Researcher: The target is a bacterial protein-tyrosine-phosphatase: MHLLFVCTGNICRSPMAERFAIAYSAQLKLANFSASSAGIRAVVGHAIHPSAALVLESLGGDASSFAARQFIPTMAADADLILTMTTAHRDAVLELAPRALHRTFVLAEAARLASEGGAATVADLSHLRAQFPSDSIAQISDPIGQSIEVFETVGAQIADLLQPLIGLCSRSAMPKES

The starting design is a 69-residue minibinder: NDDDDDESEEERERRRMRYFIKEQILELLGNILDAIMEFLEENGLEDLADEVEEIFAGLIRIVFRVFAQ

Structure prediction before any mutation:
């Protein structure tokens, strides 16, 4: 299972999501789980933003050994799920990688389907989205240029949304038979 | 103004409906693209996959342009 997180710069939101997902997968002892991130207009080669790194580490994630990357279509092809911070990010991914449409979700959308939509596996998400369309999807705001409190709010929001999603990844890895 | 209050709520509902229609169109395009890609693979026509995907990138771009307002 490989999750790809996408935002604009790949220095705040999507790095926090990547590293929270790695931390949560380790807590659940998931085998064969990985996560990565990219930006639609990335600050290529940069480390995680200092305020995002502080928040990430305070919540149990590892901010080290990170370099921002530009999103390219092959990253989407290699991912089982593509998770974006906003609808605008999702639309940008879809324009660049149309074949990933059924694997691309706004993070809050995927979290809702995982917790409230009755998803049994990751493969259920696209079917459930088509059956249970939402009239609004929570957007994860860009914290760049804002106070540390905004970074903390955004980090907590991402961390909370990942819990039902990583739980779904755990259920998807389990054998269906006893 | 009074019109602003009433139009704001009606505009919100129209934006929700436009978003719903946009998402349904994208879902259908994805289903069609997947079906075409399956057909290409089953018939040994994988060399056309990039061209078909480029066509669908163009269709998606049109959808975004139409629903941007």
């Amino acid at each position: 299972m490989h999750l790809l997180f996408v935002c604009t710069g790949n220095i705040c939101r999507s790095p926090m999501a990547e590293r929270f997902a790695i931390a949560y997968s380790a807590q659940l002892k998931l085998a064969n789980f990985s996560a990565s991130s990219a930006g639609i207009r990335a600050v290529v080669g940069h480390a995680i933003h200092p305020s995002a790194a502080l928040v990430l580490e305070s919540l149990g994630g590892d901010a080290s050994s990170f370099a921002a990357r530009q999103f390219i279509p092959t990253m989407a092809a290699d991912a089982d799920l593509i998770l974006t911070m906003t609808t605008a990010h999702r639309d940008a991914v879809l324009e660049l990688a149309p074949r990933a449409l059924h694997r691309t979700f706004v993070l809050a959308e995927a979290a809702r389907l995982a917790s409230e939509g009755g998803a049994a596996t990751v493969a259920d998400l696209s079917h459930l989205r088509a059956q249970f369309p939402s009239d609004s999807i929570a957007q994860i705001s860009d914290p760049i240029g804002q106070s540390i409190e905004v970074f903390e709010t955004v980090g907590a929001q991402i961390a909370d949304l990942l819990q039902p999603l990583i739980g779904l990844c755990s259920r998807s890895a389990m054998p269906k038979e006893s | 103004n009074d019109d602003d209050d009433d139009e704001s709520e009606e505009e919100r509902e129209r934006r929700r409906m436009r978003y719903f229609i946009k998402e349904q169109i994208l879902e259908l395009l994805g289903n069609i693209l997947d079906a075409i890609m399956e057909f290409l693979e089953e018939n040994g026509l994988e060399d056309l996959a990039d061209e078909v995907e480029e066509i669908f990138a163009g269709l998606i771009r049109i959808v975004f342009r139409v629903f941007a307002q």

Where do they meet?

Modeller: All structures and outcomes here are computed predictions, not measurements. The binder's first helix runs past the target's P133 and D135 loop, R90 and H102. Its second helix covers the target's D91, L94 and E95, and both helices reach target P98 and R99. Each step edits the template, the best design so far.

Researcher: Does the E23W variant bind less well than the starting design?

Modeller: No, it is predicted to bind better. In the first helix, E23 forms a salt bridge with target R90 but sits near the like charge of target E109. Tryptophan instead lies against the target's R90, L94, R129 and A130. Its broad ring probably buries more surface while removing the repulsion. E23W enters the template.

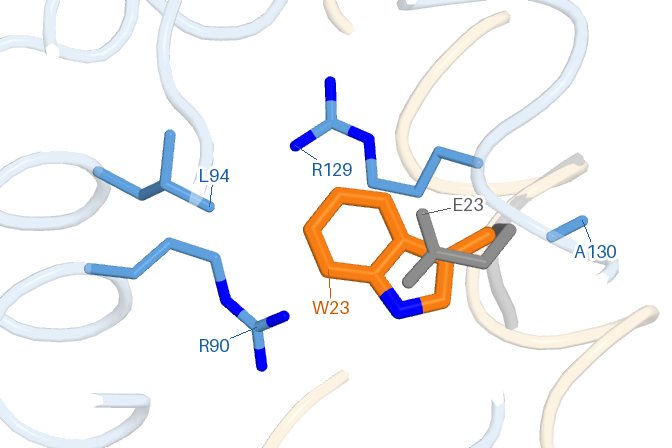
E23W beside target R90, L94, R129 and A130, with the old binder overlaid on the new pose, the old side chain gray, the new one orange and target residues blue. Dashes in these pictures mark polar contacts in a single prediction; the discussion ignores those that don't recur across predictions.

Researcher: What's the binding outcome of A57L?

Modeller: A large predicted reduction. A57, in the second helix, only grazes target E95 and P98, and with leucine the binder has no reliable placement. There may be too little room for a larger side chain. The template keeps alanine.

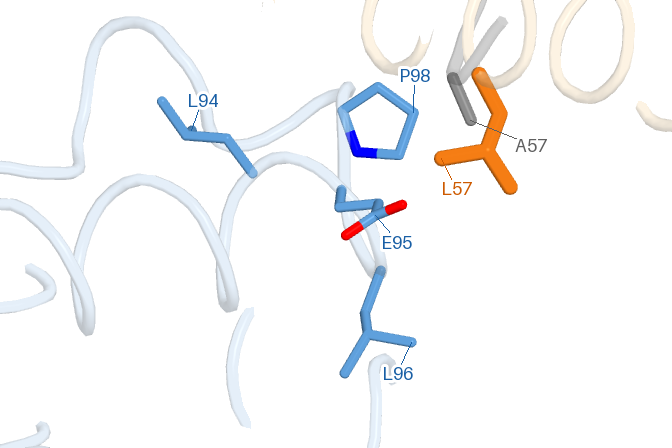
A57L with target L94, E95, L96 and P98.

Researcher: With E27I, does the binder become less sticky toward the target?

Modeller: No, it is modelled as about equally sticky. E27, in the first helix, hydrogen-bonds to target H102 and S126 and pairs with target R129. Isoleucine trades those bonds for nonpolar contact with the target's H102 and A130, which may roughly compensate. The edit is not kept.

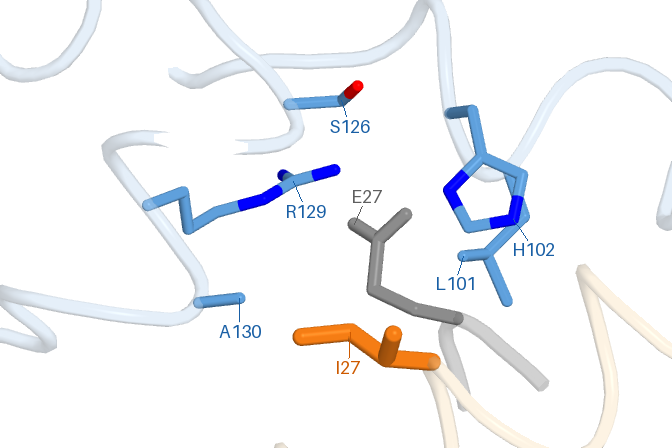
E27I among target H102, S126, R129 and A130.

Researcher: Is the binder improved by L33Q with I60K?

Modeller: It appears not; predicted binding worsens greatly. L33 in the first helix rests on target P98 and R99, and I60 in the second on target P98 and L101. The variant has no dependable pose. Polar replacements probably spoil a hydrophobic patch around that proline, though neither edit can be blamed alone. Both are dropped.

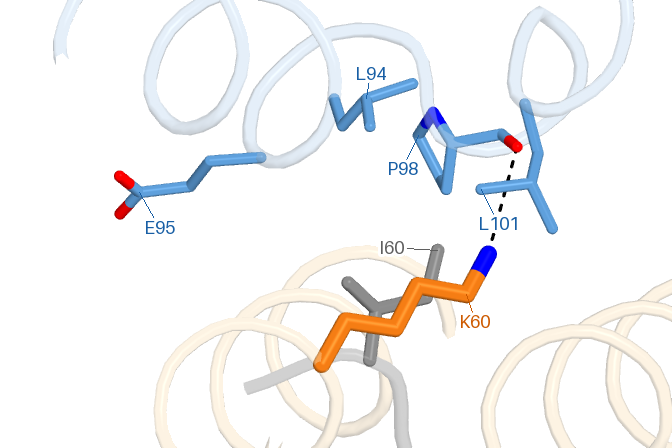
I60K with target L94, E95, P98 and L101.

Researcher: Does the variant with E27L, N31T and A57L bind less well than the template?

Modeller: Yes, far less well in the prediction. L27 still touches target H102 but gives up glutamate's polar bonds. One turn along, T31 loses the hydrogen bonds N31 makes to that histidine. L57 now presses against target E95 and P98. Since A57L is very damaging alone, it could account for the result, leaving the cost of the lost bonds uncertain. The template stands.

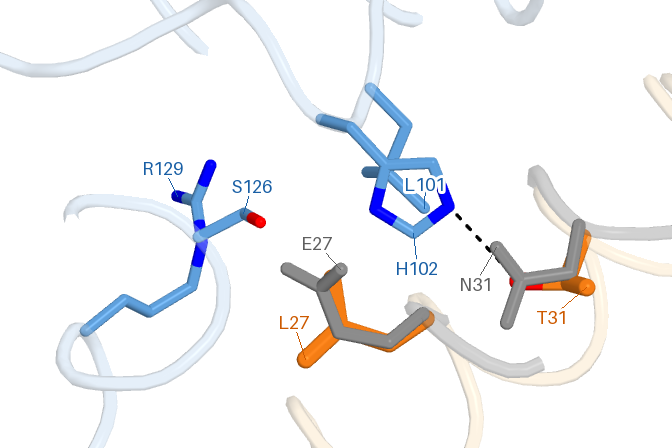
E27L and N31T near target L101, H102, S126 and R129.

Researcher: What does Y19V do to binding?

Modeller: No meaningful shift is predicted. Y19, in the first helix, contacts target A130 and P133, while valine contacts P133 and D135. Nearby, binder Q24 gains a hydrogen bond to the target's A130 backbone as F20 and W23 lose touch with that residue. These exchanges seem to cancel, and tyrosine stays.

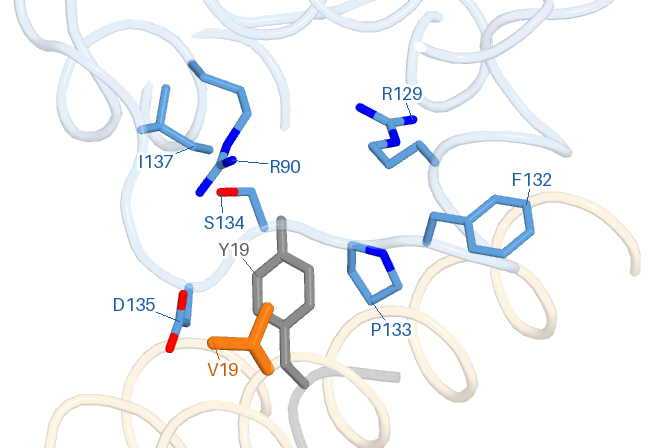
Y19V with target R129, P133, D135 and I137.

Researcher: With E27H, G30E and E41W together, does the binder become less sticky?

Modeller: Yes, it is expected to be much less sticky, and no trustworthy pose emerges. These first-helix edits remove the glutamates that pair with target R129 and R99. They also put a charged side chain where G30 just brushes target L101 and H102. Crowding or lost charge pairing could be responsible, but the effects cannot be separated. None is carried forward.

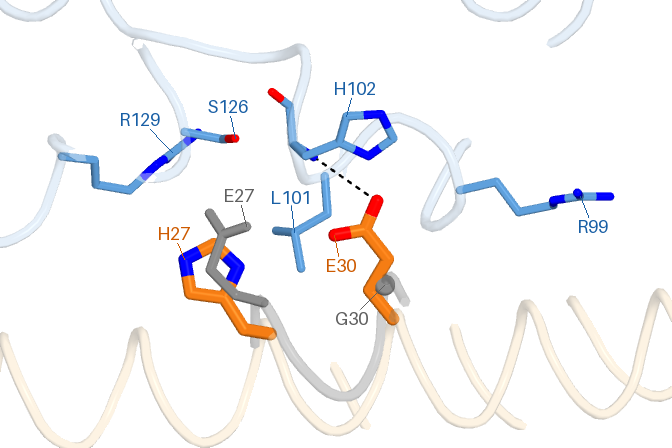
E27H and G30E with target R99, L101, H102, S126 and R129.

Researcher: Is the binder improved by L33F?

Modeller: It appears not; computed binding worsens. Leucine touches both P98 and R99 of the target, whereas phenylalanine retains only R99, and contacts shift further along the first helix. The rigid ring probably fits this loop less closely. L33 stays.

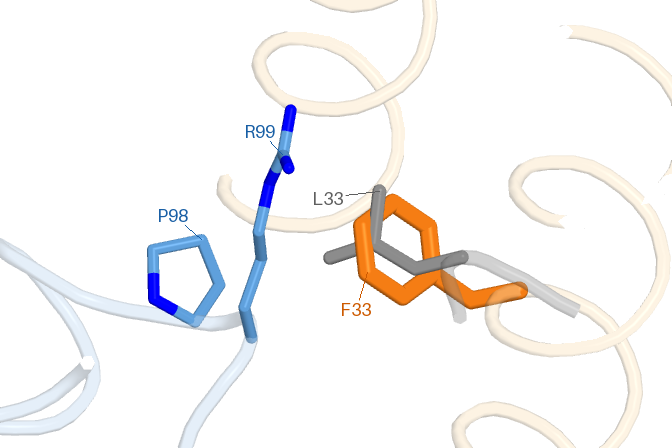
L33F beside target P98 and R99.

Researcher: Does the variant with D2N and F20M bind less well than the template?

Modeller: No, it is predicted to bind better. Position 2, in a binder loop, has no lasting target contact in either form. In the first helix, F20 touches target A130, while M20 lies against P133. Binder R16 and Y19 gain contact with target D135 and I137 respectively, although R15 loses its salt bridge to D135. Flexible methionine may let the helix settle along this loop, but its effect is not isolated. Both edits join the template.

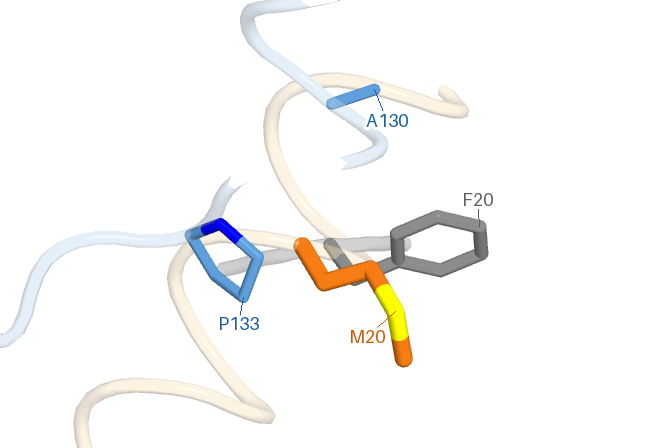
F20M with target A130 and P133.

Researcher: What's the binding outcome of E53Y?

Modeller: A large reduction in predicted binding. Both side chains lie against target P98 and R99 from the second helix, so the local contacts don't explain it. Farther off, binder R15 loses its hold on target D135, and Y19 on target S134. A negative charge may suit the neighborhood of R99, and the template keeps E53.

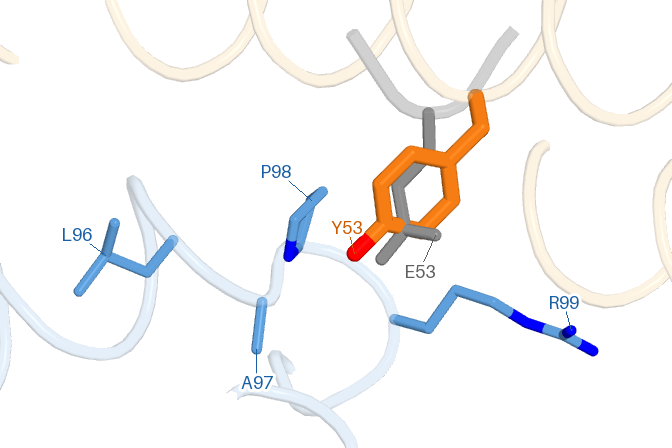
E53Y beside target L96, A97, P98 and R99.

Researcher: With R14A, N31D and F64L, does the binder become less sticky?

Modeller: No, it is modelled as stickier. Position 14, in the first helix, makes no steady target contact before or after. D31 preserves asparagine's hydrogen bonds to target H102. In the second helix, L64 keeps phenylalanine's contacts with target D91 and E95 but loses L94, which binder I60 picks up. Binder Y19 also gains contact with target E109. A smaller residue at 64 may seat the helix better, though no single edit can take the credit. All three enter the template.

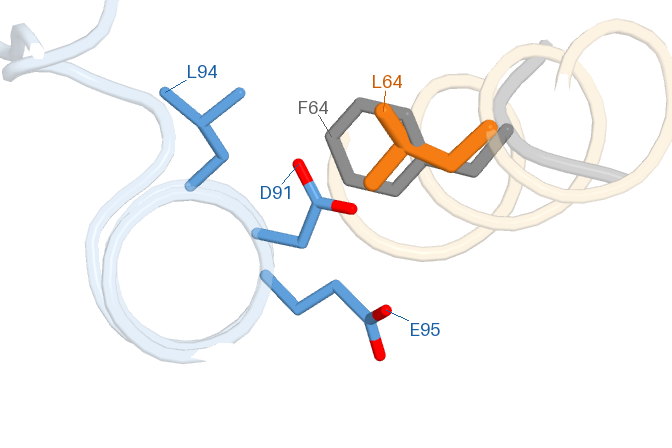
F64L with target D91, L94 and E95.

Researcher: Is the binder improved by Y19R, M20F and W23E?

Modeller: It appears not; predicted binding falls sharply. In this template Y19 hydrogen-bonds to target E109 and R112 and nestles among R129, P133, S134 and I137. Arginine offers only a hydrogen bond to the target's D135 backbone. F20 loses methionine's contact with target P133, and E23 swaps tryptophan's broad footprint for a salt bridge to target R90. Other salt bridges appear too, but apparently cannot replace the buried surface. The template is unchanged.

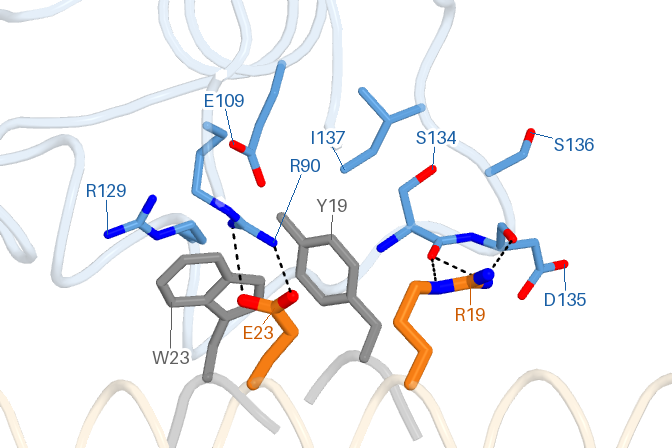
Y19R and W23E among target R90, E109, R129, D135 and I137.

Researcher: Does the variant with L26F, E41G and E53M bind less well?

Modeller: Yes, less well by prediction. In the first helix, F26 adds target L94 to leucine's contact with L101, while G41 loses the salt bridge to target R99. M53 touches target P98 and R99 as glutamate does. Removing two acids near that arginine is a plausible cost, and glycine may also loosen the helix. None of the edits is kept.

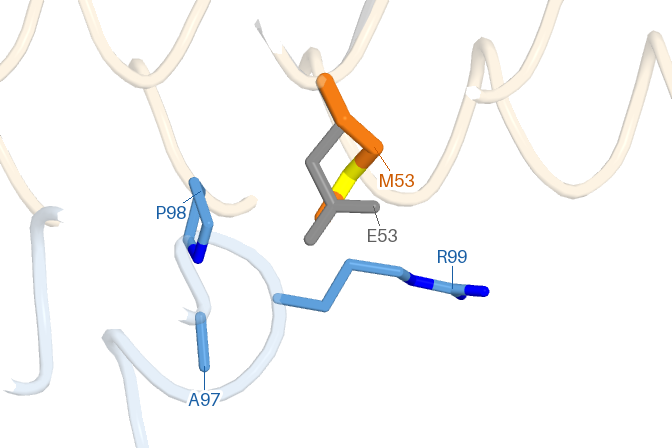
E53M beside target A97, P98 and R99.

Researcher: What's the binding outcome of E27Q, M37I and D47H?

Modeller: No meaningful shift in computed binding. Q27 still touches target H102, though without the hydrogen bond. It bonds to the target's S126 backbone and replaces the R129 salt bridge with a hydrogen bond. I37, in the first helix, leans on target R99 as methionine does, and position 47, in the second, makes no steady contact either way. The replacements seem to do similar work, and the template stays.

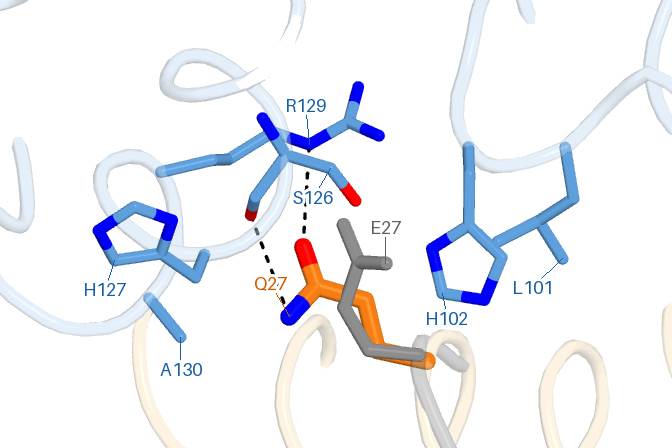
E27Q with target H102, S126, R129 and A130.

Researcher: With R12Y and K22R, does the binder become less sticky?

Modeller: Yes, it is predicted to be less sticky. In the first helix, Y12 touches target D135 as arginine does, and R22, like lysine, puts a positive charge near target R90. Binder R16 loses contact with target P133 and S134, and Y19 no longer lies against target E109. Losing a positive charge beside D135 may loosen this stretch, but either edit could contribute. Neither is adopted.

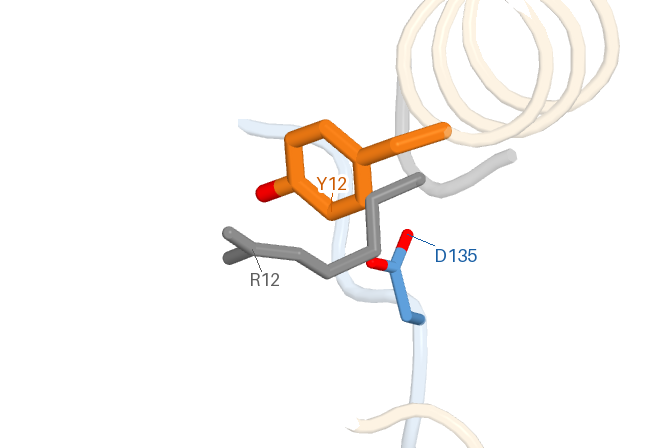
R12Y beside target D135, with the old binder overlaid on the new pose.

Researcher: Which design is best overall?

Modeller: The template carrying D2N, R14A, F20M, E23W, N31D and F64L: NNDDDDESEEEREARRMRYMIKWQILELLGDILDAIMEFLEENGLEDLADEVEEIFAGLIRIVLRVFAQ

It is predicted to bind far better than the starting design, with a confidently modelled interface.

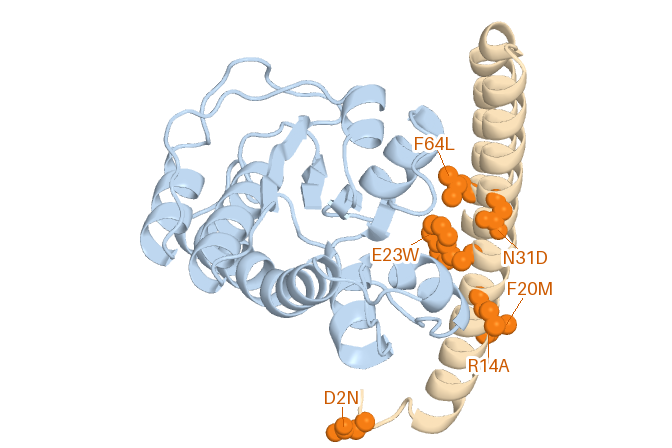
The whole final complex, with the target pale blue, the binder pale orange and side chains that differ from the start as orange spheres.

Researcher: What does this target want from a binder?

Modeller: The predictions favor a large aromatic at binder position 23, against target R90, L94, R129 and A130; this is the only gain traced to a single edit. Beside it, Y19 and M20 cover the target's P133 loop, although valine is tolerated at 19 in an earlier template, and arginines at 12, 15 and 16 surround target D135. They also favor aliphatic L33 and I60 around target P98, acidic E41 and E53 near target R99, and a small residue at 57. The best design holds target H102 with hydrogen bonds from D31, and target E95 with R61 and L64. Position 27 is more forgiving, accepting isoleucine or, alongside other edits, glutamine.

The predictions argue against leucine at 57, phenylalanine at 33 and tyrosine at 53. With less certainty, because the edits come in groups, they also disfavor polar residues at 33 and 60, glutamate at 30, and losing the acid at 41.